How do you grip a surface made mostly of loops, where long charged side chains sit beside small nonpolar ones and exposed backbone? A binder has to satisfy those polar groups well enough to pay for displacing their water. That is the problem at this site on phosphoribosylanthranilate isomerase from Allisonella, and the binder here is a nanobody. Every structure and binding verdict below comes from computation, with no experimental measurement behind it.

Target sequence: MMKVKFCGLKRPCDVLWANRLQPDYVGFVFAGRKRRISDLQACKLRKLLDRKIPAVGVFVNEPAEHIIRLVQKDIIQAVQLHGQEGEADIRRIRQAVICPIIQAFSLNGDEDVARAEKSGADYILLDAAGAAAENALTGNGCVR

Starting nanobody: EVQLVESGGGLVQAGGSLRLSCVASGINEGVINRAWYRQPPGNERDWVATIYSDGAQYADSVKGRFTVSRDNAKNTLYLQMNSLEPEDTATYYCWDYEDAIWGQGTLVTVSS

Computed backbone of the complex, before any changes:
Amino acid sequence: MMKVKFCGLKRPCDVLWANRLQPDYVGFVFAGRKRRISDLQACKLRKLLDRKIPAVGVFVNEPAEHIIRLVQKDIIQAVQLHGQEGEADIRRIRQAVICPIIQAFSLNGDEDVARAEKSGADYILLDAAGAAAENALTGNGCVR
Amino acid sequence: EVQLVESGGGLVQAGGSLRLSCVASGINEGVINRAWYRQPPGNERDWVATIYSDGAQYADSVKGRFTVSRDNAKNTLYLQMNSLEPEDTATYYCWDYEDAIWGQGTLVTVSS
């Protein structure tokens, strides 16, 4: 069975659409200029969001203490690490809260696979978009 | 394109002080949420401190010794480091949460 996540919710209307469409998950993005949501905004949206729909917090190099606080306040129910986070970050979060931890990796080489295999996260997200884009550029047949 | 440039690193004796700066160049809306990380030789990058729009947070290992501050007129994040110890030796990096970019780093060496 395929599961669906609506990511990047930022406005009340985004939440109203999620409540009508009933995705399996929603994502609150705490990173990037255009998609970043504040803690206050996320809190307001969580209150509007159907309680049955879990919210995944998406982070890029955010301090573990901040992530822990968002989970403790029940603003998010799962954590997605999408930056250069290490095993110490995962341990710190896991020691403080009980929730699913997803760690994302870009598939750029064997080192990325090795890091993913050693990850203490509950789930691994593999992102091949960057690798596919790089292969397309080098696949133009230009050799140096 | 936005670039972060750290400066102020150098060699200092234990017990000394340094002040690091992180200046954004290019189109940047100033310091809203920005952080200091450090990478000791042979180790993973560690979080040091983050300044948010409404306050600052510090790693336990630096609380009371390091202070993060900003000057939005200069688009600059500062790290004041006092009571330095050899264990503070690292390359210090600036991270901007809005633009999702790292600086190039500035080396701090604390000798005994």
């Amino acid at each position: 069975m395929m599961k669906v996540k609506f990511c990047g919710l930022k406005r009340p209307c985004d939440v109203l659409w999620a409540n009508r469409l009933q995705p399996d998950y929603v994502g609150f993005v705490f990173a990037g200029r255009k998609r970043r949501i504040s803690d206050l905004q996320a809190c307001k949206l969580r209150k509007l969001l159907d309680r049955k729909i879990p919210a995944v917090g998406v982070f890029v190099n955010e301090p573990a203490e901040h992530i822990i606080r968002l989970v403790q306040k029940d603003i998010i129910q799962a954590v997605q690490l999408h930056g250069q986070e290490g095993e110490a970050d995962i341990r710190r979060i896991r020691q403080a809260v009980i929730c699913p931890i997803i760690q994302a990796f870009s598939l750029n080489g064997d080192e990325d696979v090795a890091r993913a295999e050693k990850s203490g996260a509950d789930y691994i997200l593999l992102d091949a978009a960057g690798a596919a884009a790089e292969n397309a550029l080098t696949g133009n047949g230009c050799v140096r | 394109e936005v670039q972060l440039v750290e400066s102020g690193g150098g060699l200092v004796q234990a017990g000394g002080s340094l002040r690091l700066s992180c200046v954004a160049s290019g189109i940047n809306e100033g310091v809203i949420n920005r952080a200091w990380y450090r990478q000791p030789p042979g180790n993973e990058r560690d979080w040091v401190a983050t300044i948010y729009s409404d306050g600052a947070q510090y790693a336990d290992s630096v609380k009371g010794r390091f202070t993060v501050s900003r000057d939005n007129a200069k688009n600059t994040l500062y790290l004041q480091m006092n009571s330095l110890e050899p264990e503070d030796t690292a390359t210090y990096y600036c991270w901007d949460y809005e633009d999702a970019i790292w600086g190039q780093g500035t080396l701090v060496t604390v000798s005994s």

Numbering runs sequentially along each chain, with no antibody scheme applied. In the starting model, the nanobody's E29 and D99 form salt bridges with target R33. Its Y37, W95, Y97 and W102 gather around target N61, while W47 rests on target P63. Each round modifies the best design so far, and replacements always refer to the nanobody.

In round 1, A100F seems to enhance predicted affinity. The CDR3 alanine has no lasting contact, whereas phenylalanine settles against target A31, G32, V60 and A133. These small or nonpolar residues suit a flat hydrophobic ring, so the gain probably comes from burying surface that a methyl group cannot reach. A100F is carried forward.

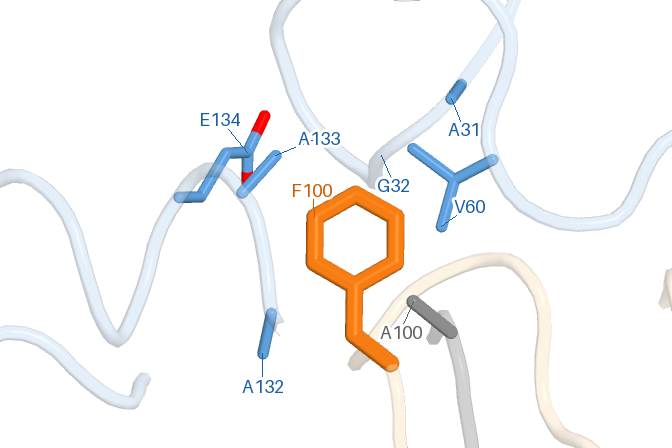
A100F near target A31, G32, V60 and A133, with the old side chain in gray, the new one in orange and target residues in blue. Only one of the repeated predictions is pictured each time, with dashes for its possible hydrogen bonds; the text follows the consensus of the predictions, so the two can differ.

Round 2 is Y97W, and this variant is predicted to bind far more loosely. In CDR3, Y97 makes a backbone-to-backbone hydrogen bond with target G32, lies against target N61 and hydrogen bonds to that residue's backbone. Tryptophan yields no reliable docking arrangement. Its larger ring system may not fit here, and it lacks the tyrosine hydroxyl. Y97 stays.

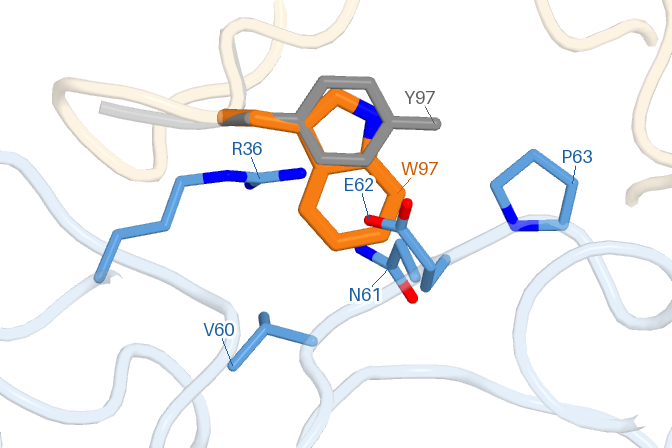
Y97W laid onto the earlier pose, near target R36, V60, N61, E62 and P63.

For round 3, the E98D variant is compared with the best design so far, and its computed binding is about equivalent. Both acids at this CDR3 position lean on target R33 and hydrogen bond with it backbone to backbone. That bond does not depend on side-chain length, which may be why losing a methylene matters little. The replacement is not kept.

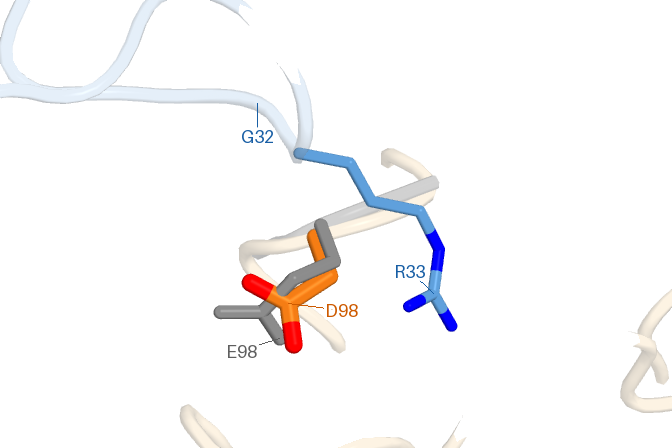
E98D beside target G32 and R33.

With Y52R/D99W in place for round 4, the binder roughly matches the best design so far in predicted binding. In CDR2, Y52 touches and hydrogen bonds to target E62; arginine makes a salt bridge there but also approaches the like charge of target R36. In CDR3, W99 trades the aspartate's salt bridge with target R33 for packing against it. Elsewhere, binder E44 meets target E87, while hydrogen bonds from Y97 to target N61 and from E98 to target R33 disappear. Gains and losses may cancel, and neither replacement is kept.

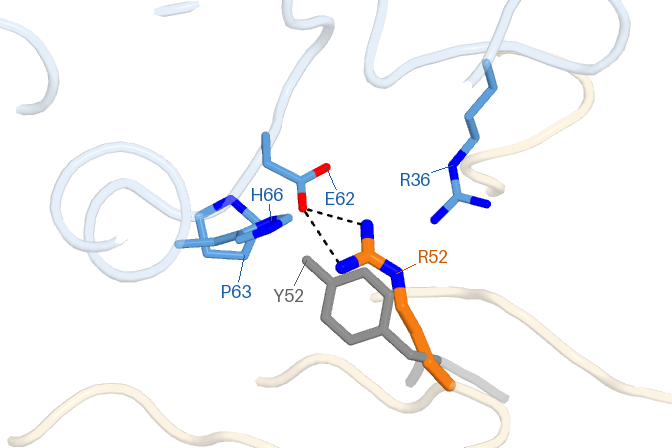
Y52R near target R36, E62, P63 and H66.

In round 5, predicted binding strength for N28T/Y52R is lower than for the best design so far. CDR1's N28 only grazes target R33, and threonine holds no contact. The nanobody docks differently, with R52 leaving target E62 to lie against target N61 and form a salt bridge with target D89. A new ion pair evidently need not improve the whole interface, though the blame cannot be divided between these replacements. Both are dropped.

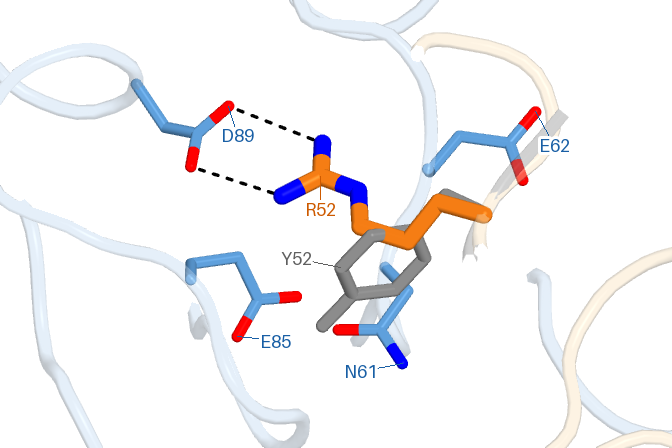
Y52R near target N61, E62, E85 and D89, with the old binder laid onto the new pose.

Round 6, Y52K, also seems to diminish computed affinity. Again the pose changes, and the tyrosine's contacts with target E62 give way to packing on target N61 and a salt bridge with target D89. Since this is a lone replacement, it suggests that a positive charge here can draw the nanobody toward a less favorable arrangement, although arginine stays with E62 in round 4. Y52 is retained.

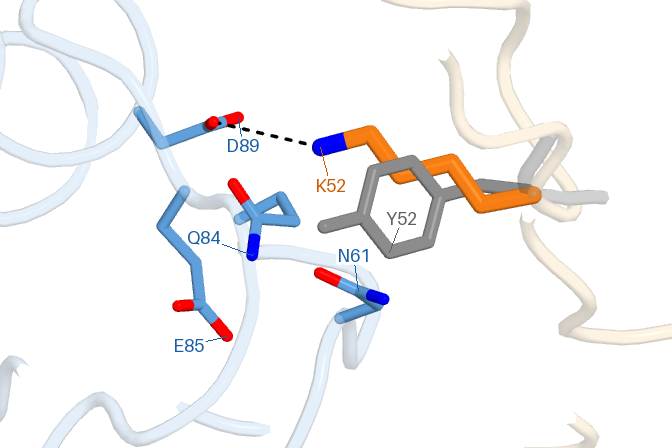
Y52K near target N61, Q84, E85 and D89, with the old binder laid onto the new pose.

Round 7 brings N28D, which is expected to bind about as tightly as the best design so far. An acid near target R33 sounds attractive, but the asparagine hardly reaches it and the aspartate makes no persistent contact. This CDR1 position is probably too peripheral for the charge to help, and N28 stays.

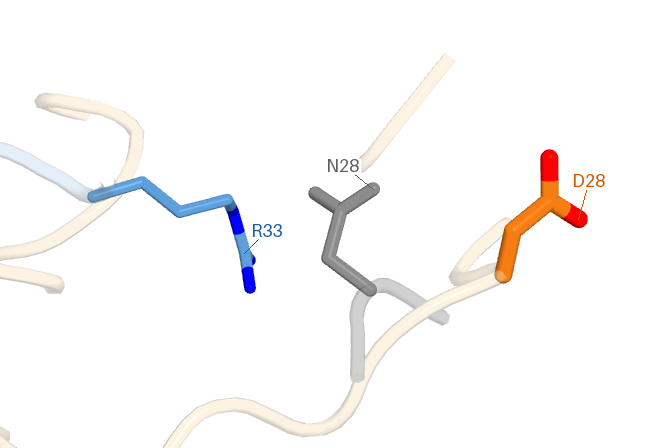
N28D with target R33.

The G30Y variant of round 8 is judged roughly equivalent in modelled binding. Glycine at this CDR1 position just brushes target R33. With tyrosine, the binder's backbone hydrogen bonds to that arginine, but E98 loses its own backbone bond to it. This looks like an even exchange, with no evident role for the ring, and it is not carried forward.

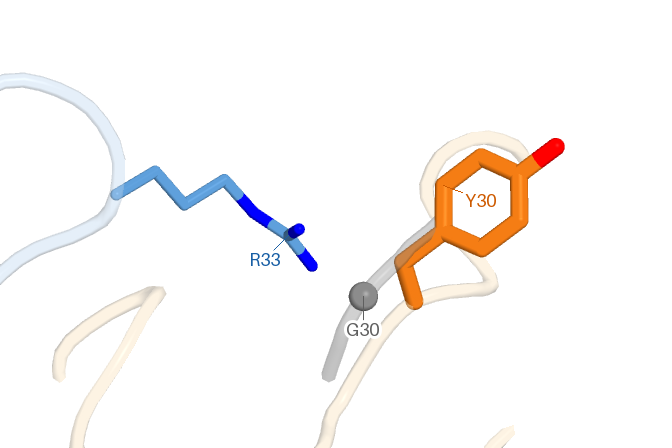
G30Y with target R33.

With T50E/E98P in round 9, the binder is predicted to badly underperform the best design so far. No dependable pose emerges. Proline lacks an amide hydrogen and restricts the backbone, which could disrupt the pairing of position 98 with target R33. Meanwhile, glutamate puts a charge where CDR2's T50 lightly touches the nonpolar target P63. Either could be responsible, and both are discarded.

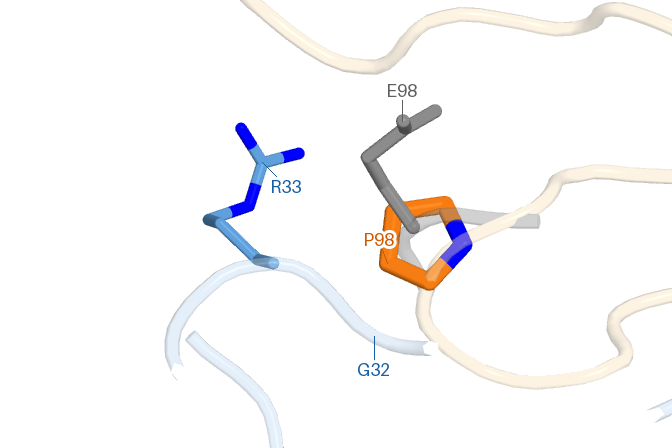
E98P laid onto the earlier pose, beside target G32 and R33.

In round 10, computed binding strength for N33R/Y97W is far lower than for the best design so far. The binder's N33, in CDR1, sits at the fringe of target R36, so an arginine there risks repulsion. The model finds no convincing pose, but Y97W does that by itself in round 2, so this says little about N33R. Neither is kept.

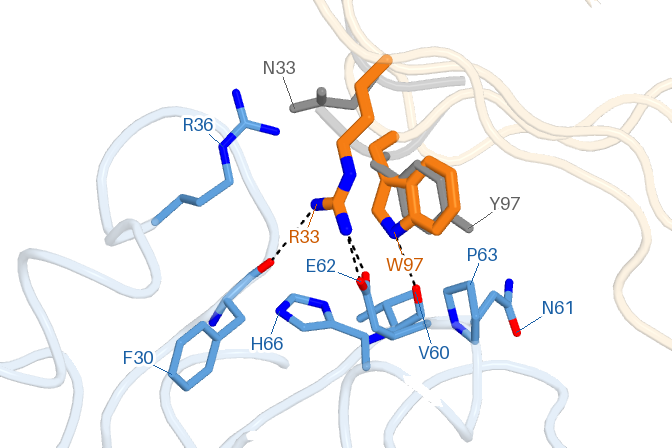
N33R/Y97W near target F30, R36, V60, N61, E62, P63 and H66.

Round 11, V31Q/Y52S, seems to cut predicted affinity sharply. Binder V31, in CDR1, has only marginal contact with target R33, and serine is probably too short to reproduce the tyrosine's hydrogen bond to target E62. Without a trustworthy pose or separate variants, the cause remains open. Both are dropped.

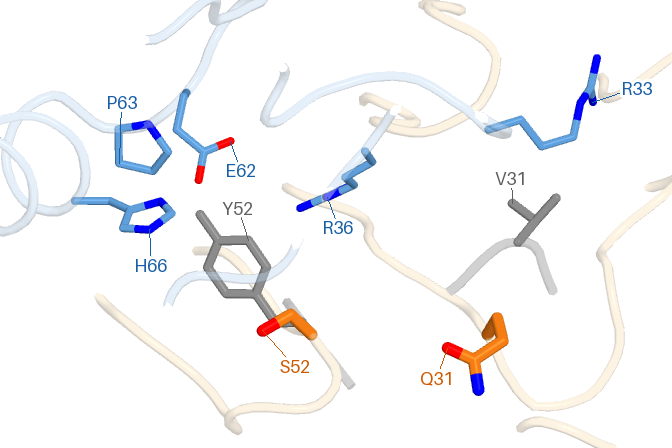
V31Q/Y52S near target R33, R36, E62, P63 and H66.

Round 12 is T50I/E98F, predicted to bind much more loosely and likewise dropped. Isoleucine adds bulk and removes a hydroxyl near target P63, while phenylalanine removes an acid beside target R33. The variant cannot be placed with confidence. Both this round and round 9 alter positions 50 and 98 together, so we cannot tell which is the sensitive one.

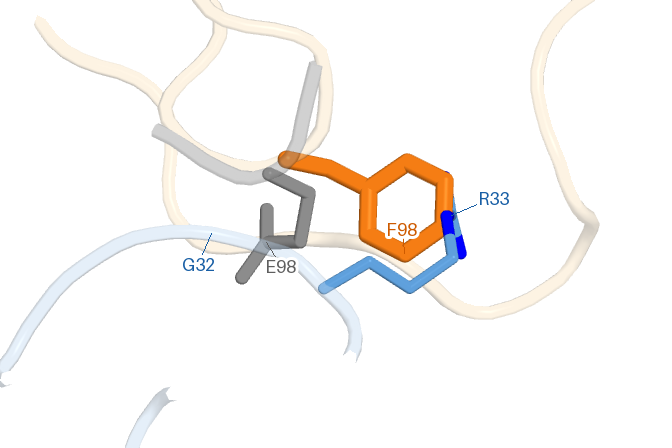
E98F laid onto the earlier pose, beside target G32 and R33.

In round 13, Q57Y/E98D is compared with the best design so far, and its modelled binding is judged better. D98 keeps the glutamate's contacts with target R33. CDR2's Q57 skims target P63 and R69, while Y57 has no stable contact. Binder G30 gains a backbone hydrogen bond to target R33, and Y37 and Y52 stop packing against target N61 and E62, respectively. Because E98D alone is neutral, Q57Y seems to matter, by itself or in combination, but the contacts do not explain how. Both are carried forward.

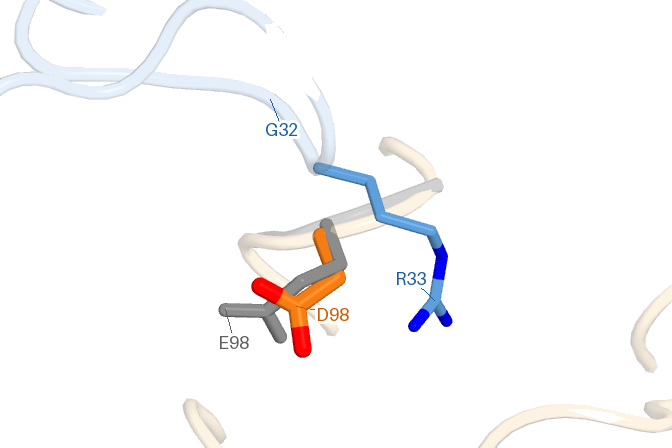
E98D alongside target G32 and R33.

With Y52G/Y97N in round 14, the binder outperforms the best design so far in predicted binding. Glycine gives up the hydrogen bond to target E62, and the pose shifts. N97 keeps the backbone pairing with target G32 but leaves target N61 and E62. It now nestles against target A31, hydrogen bonds to the backbone of target V60, and bonds to target R36 through both side chain and backbone.

Target R36 also gains packing from binder N33 and a salt bridge from D98, which loses its backbone bond to target R33. Plausibly, removing both rings lets the nanobody reseat so that a compact amide can reach these polar partners. Neither replacement is tested alone, so the credit belongs to the pair, and both are kept.

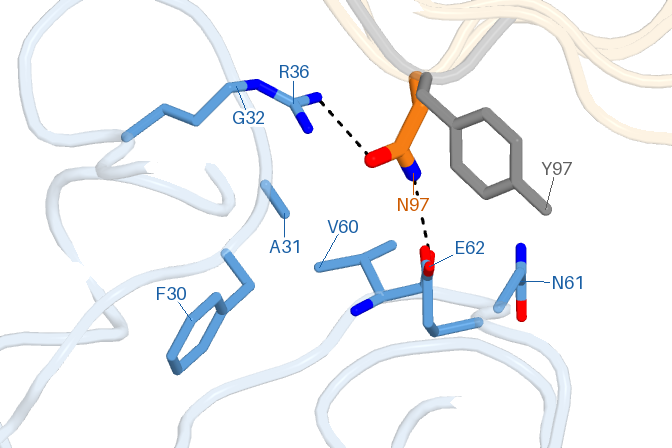
Y97N among target F30, A31, G32, R36, V60, N61 and E62.

Round 15, G30R, is expected to leave affinity essentially intact. Glycine and arginine at this CDR1 position make the same backbone hydrogen bond to target R33. As with tyrosine earlier, the side chain appears to add nothing, and G30 stays.

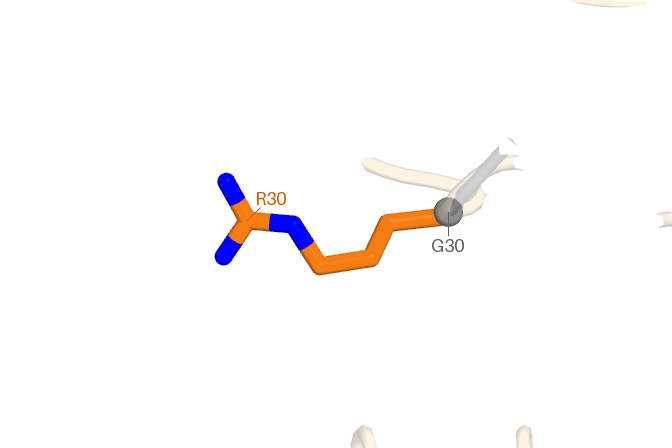
G30R, with no target residue close enough to be drawn.

The best design overall is the one from round 14, carrying Y52G/Q57Y/Y97N/E98D/A100F. It is predicted to bind far better than the starting nanobody, with moderate confidence in the modelled interface.

Final nanobody: EVQLVESGGGLVQAGGSLRLSCVASGINEGVINRAWYRQPPGNERDWVATIGSDGAYYADSVKGRFTVSRDNAKNTLYLQMNSLEPEDTATYYCWDNDDFIWGQGTLVTVSS

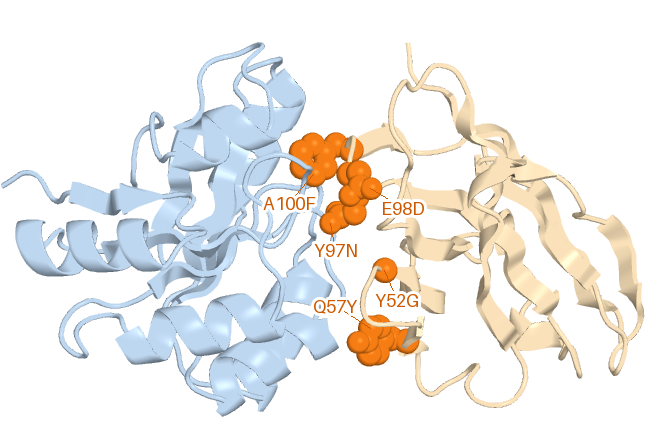
The final complex, with the target pale blue, the binder pale orange and side chains that differ from the start as orange spheres.

For this target, the predictions favor an interface centered on CDR3. Position 100 benefits from a hydrophobic ring over target A31, G32, V60 and A133, the only gain traced to a lone replacement. Position 97 does well with a small polar amide reaching target R36 and the loop backbone, at least alongside glycine at 52. Acids at binder positions 29, 98 and 99 complement target R33 and R36. Binder Y37, W47, W95 and W102 form an aromatic surround for target V60, N61 and P63, though none is varied here. Y57 accompanies a gain without an evident contact.

The predictions argue against tryptophan at 97, lysine at 52, and changing 50 while putting proline or phenylalanine at 98. They show no benefit from the side chains tried at 28 and 30, where an added charge or ring finds no steady partner on the target.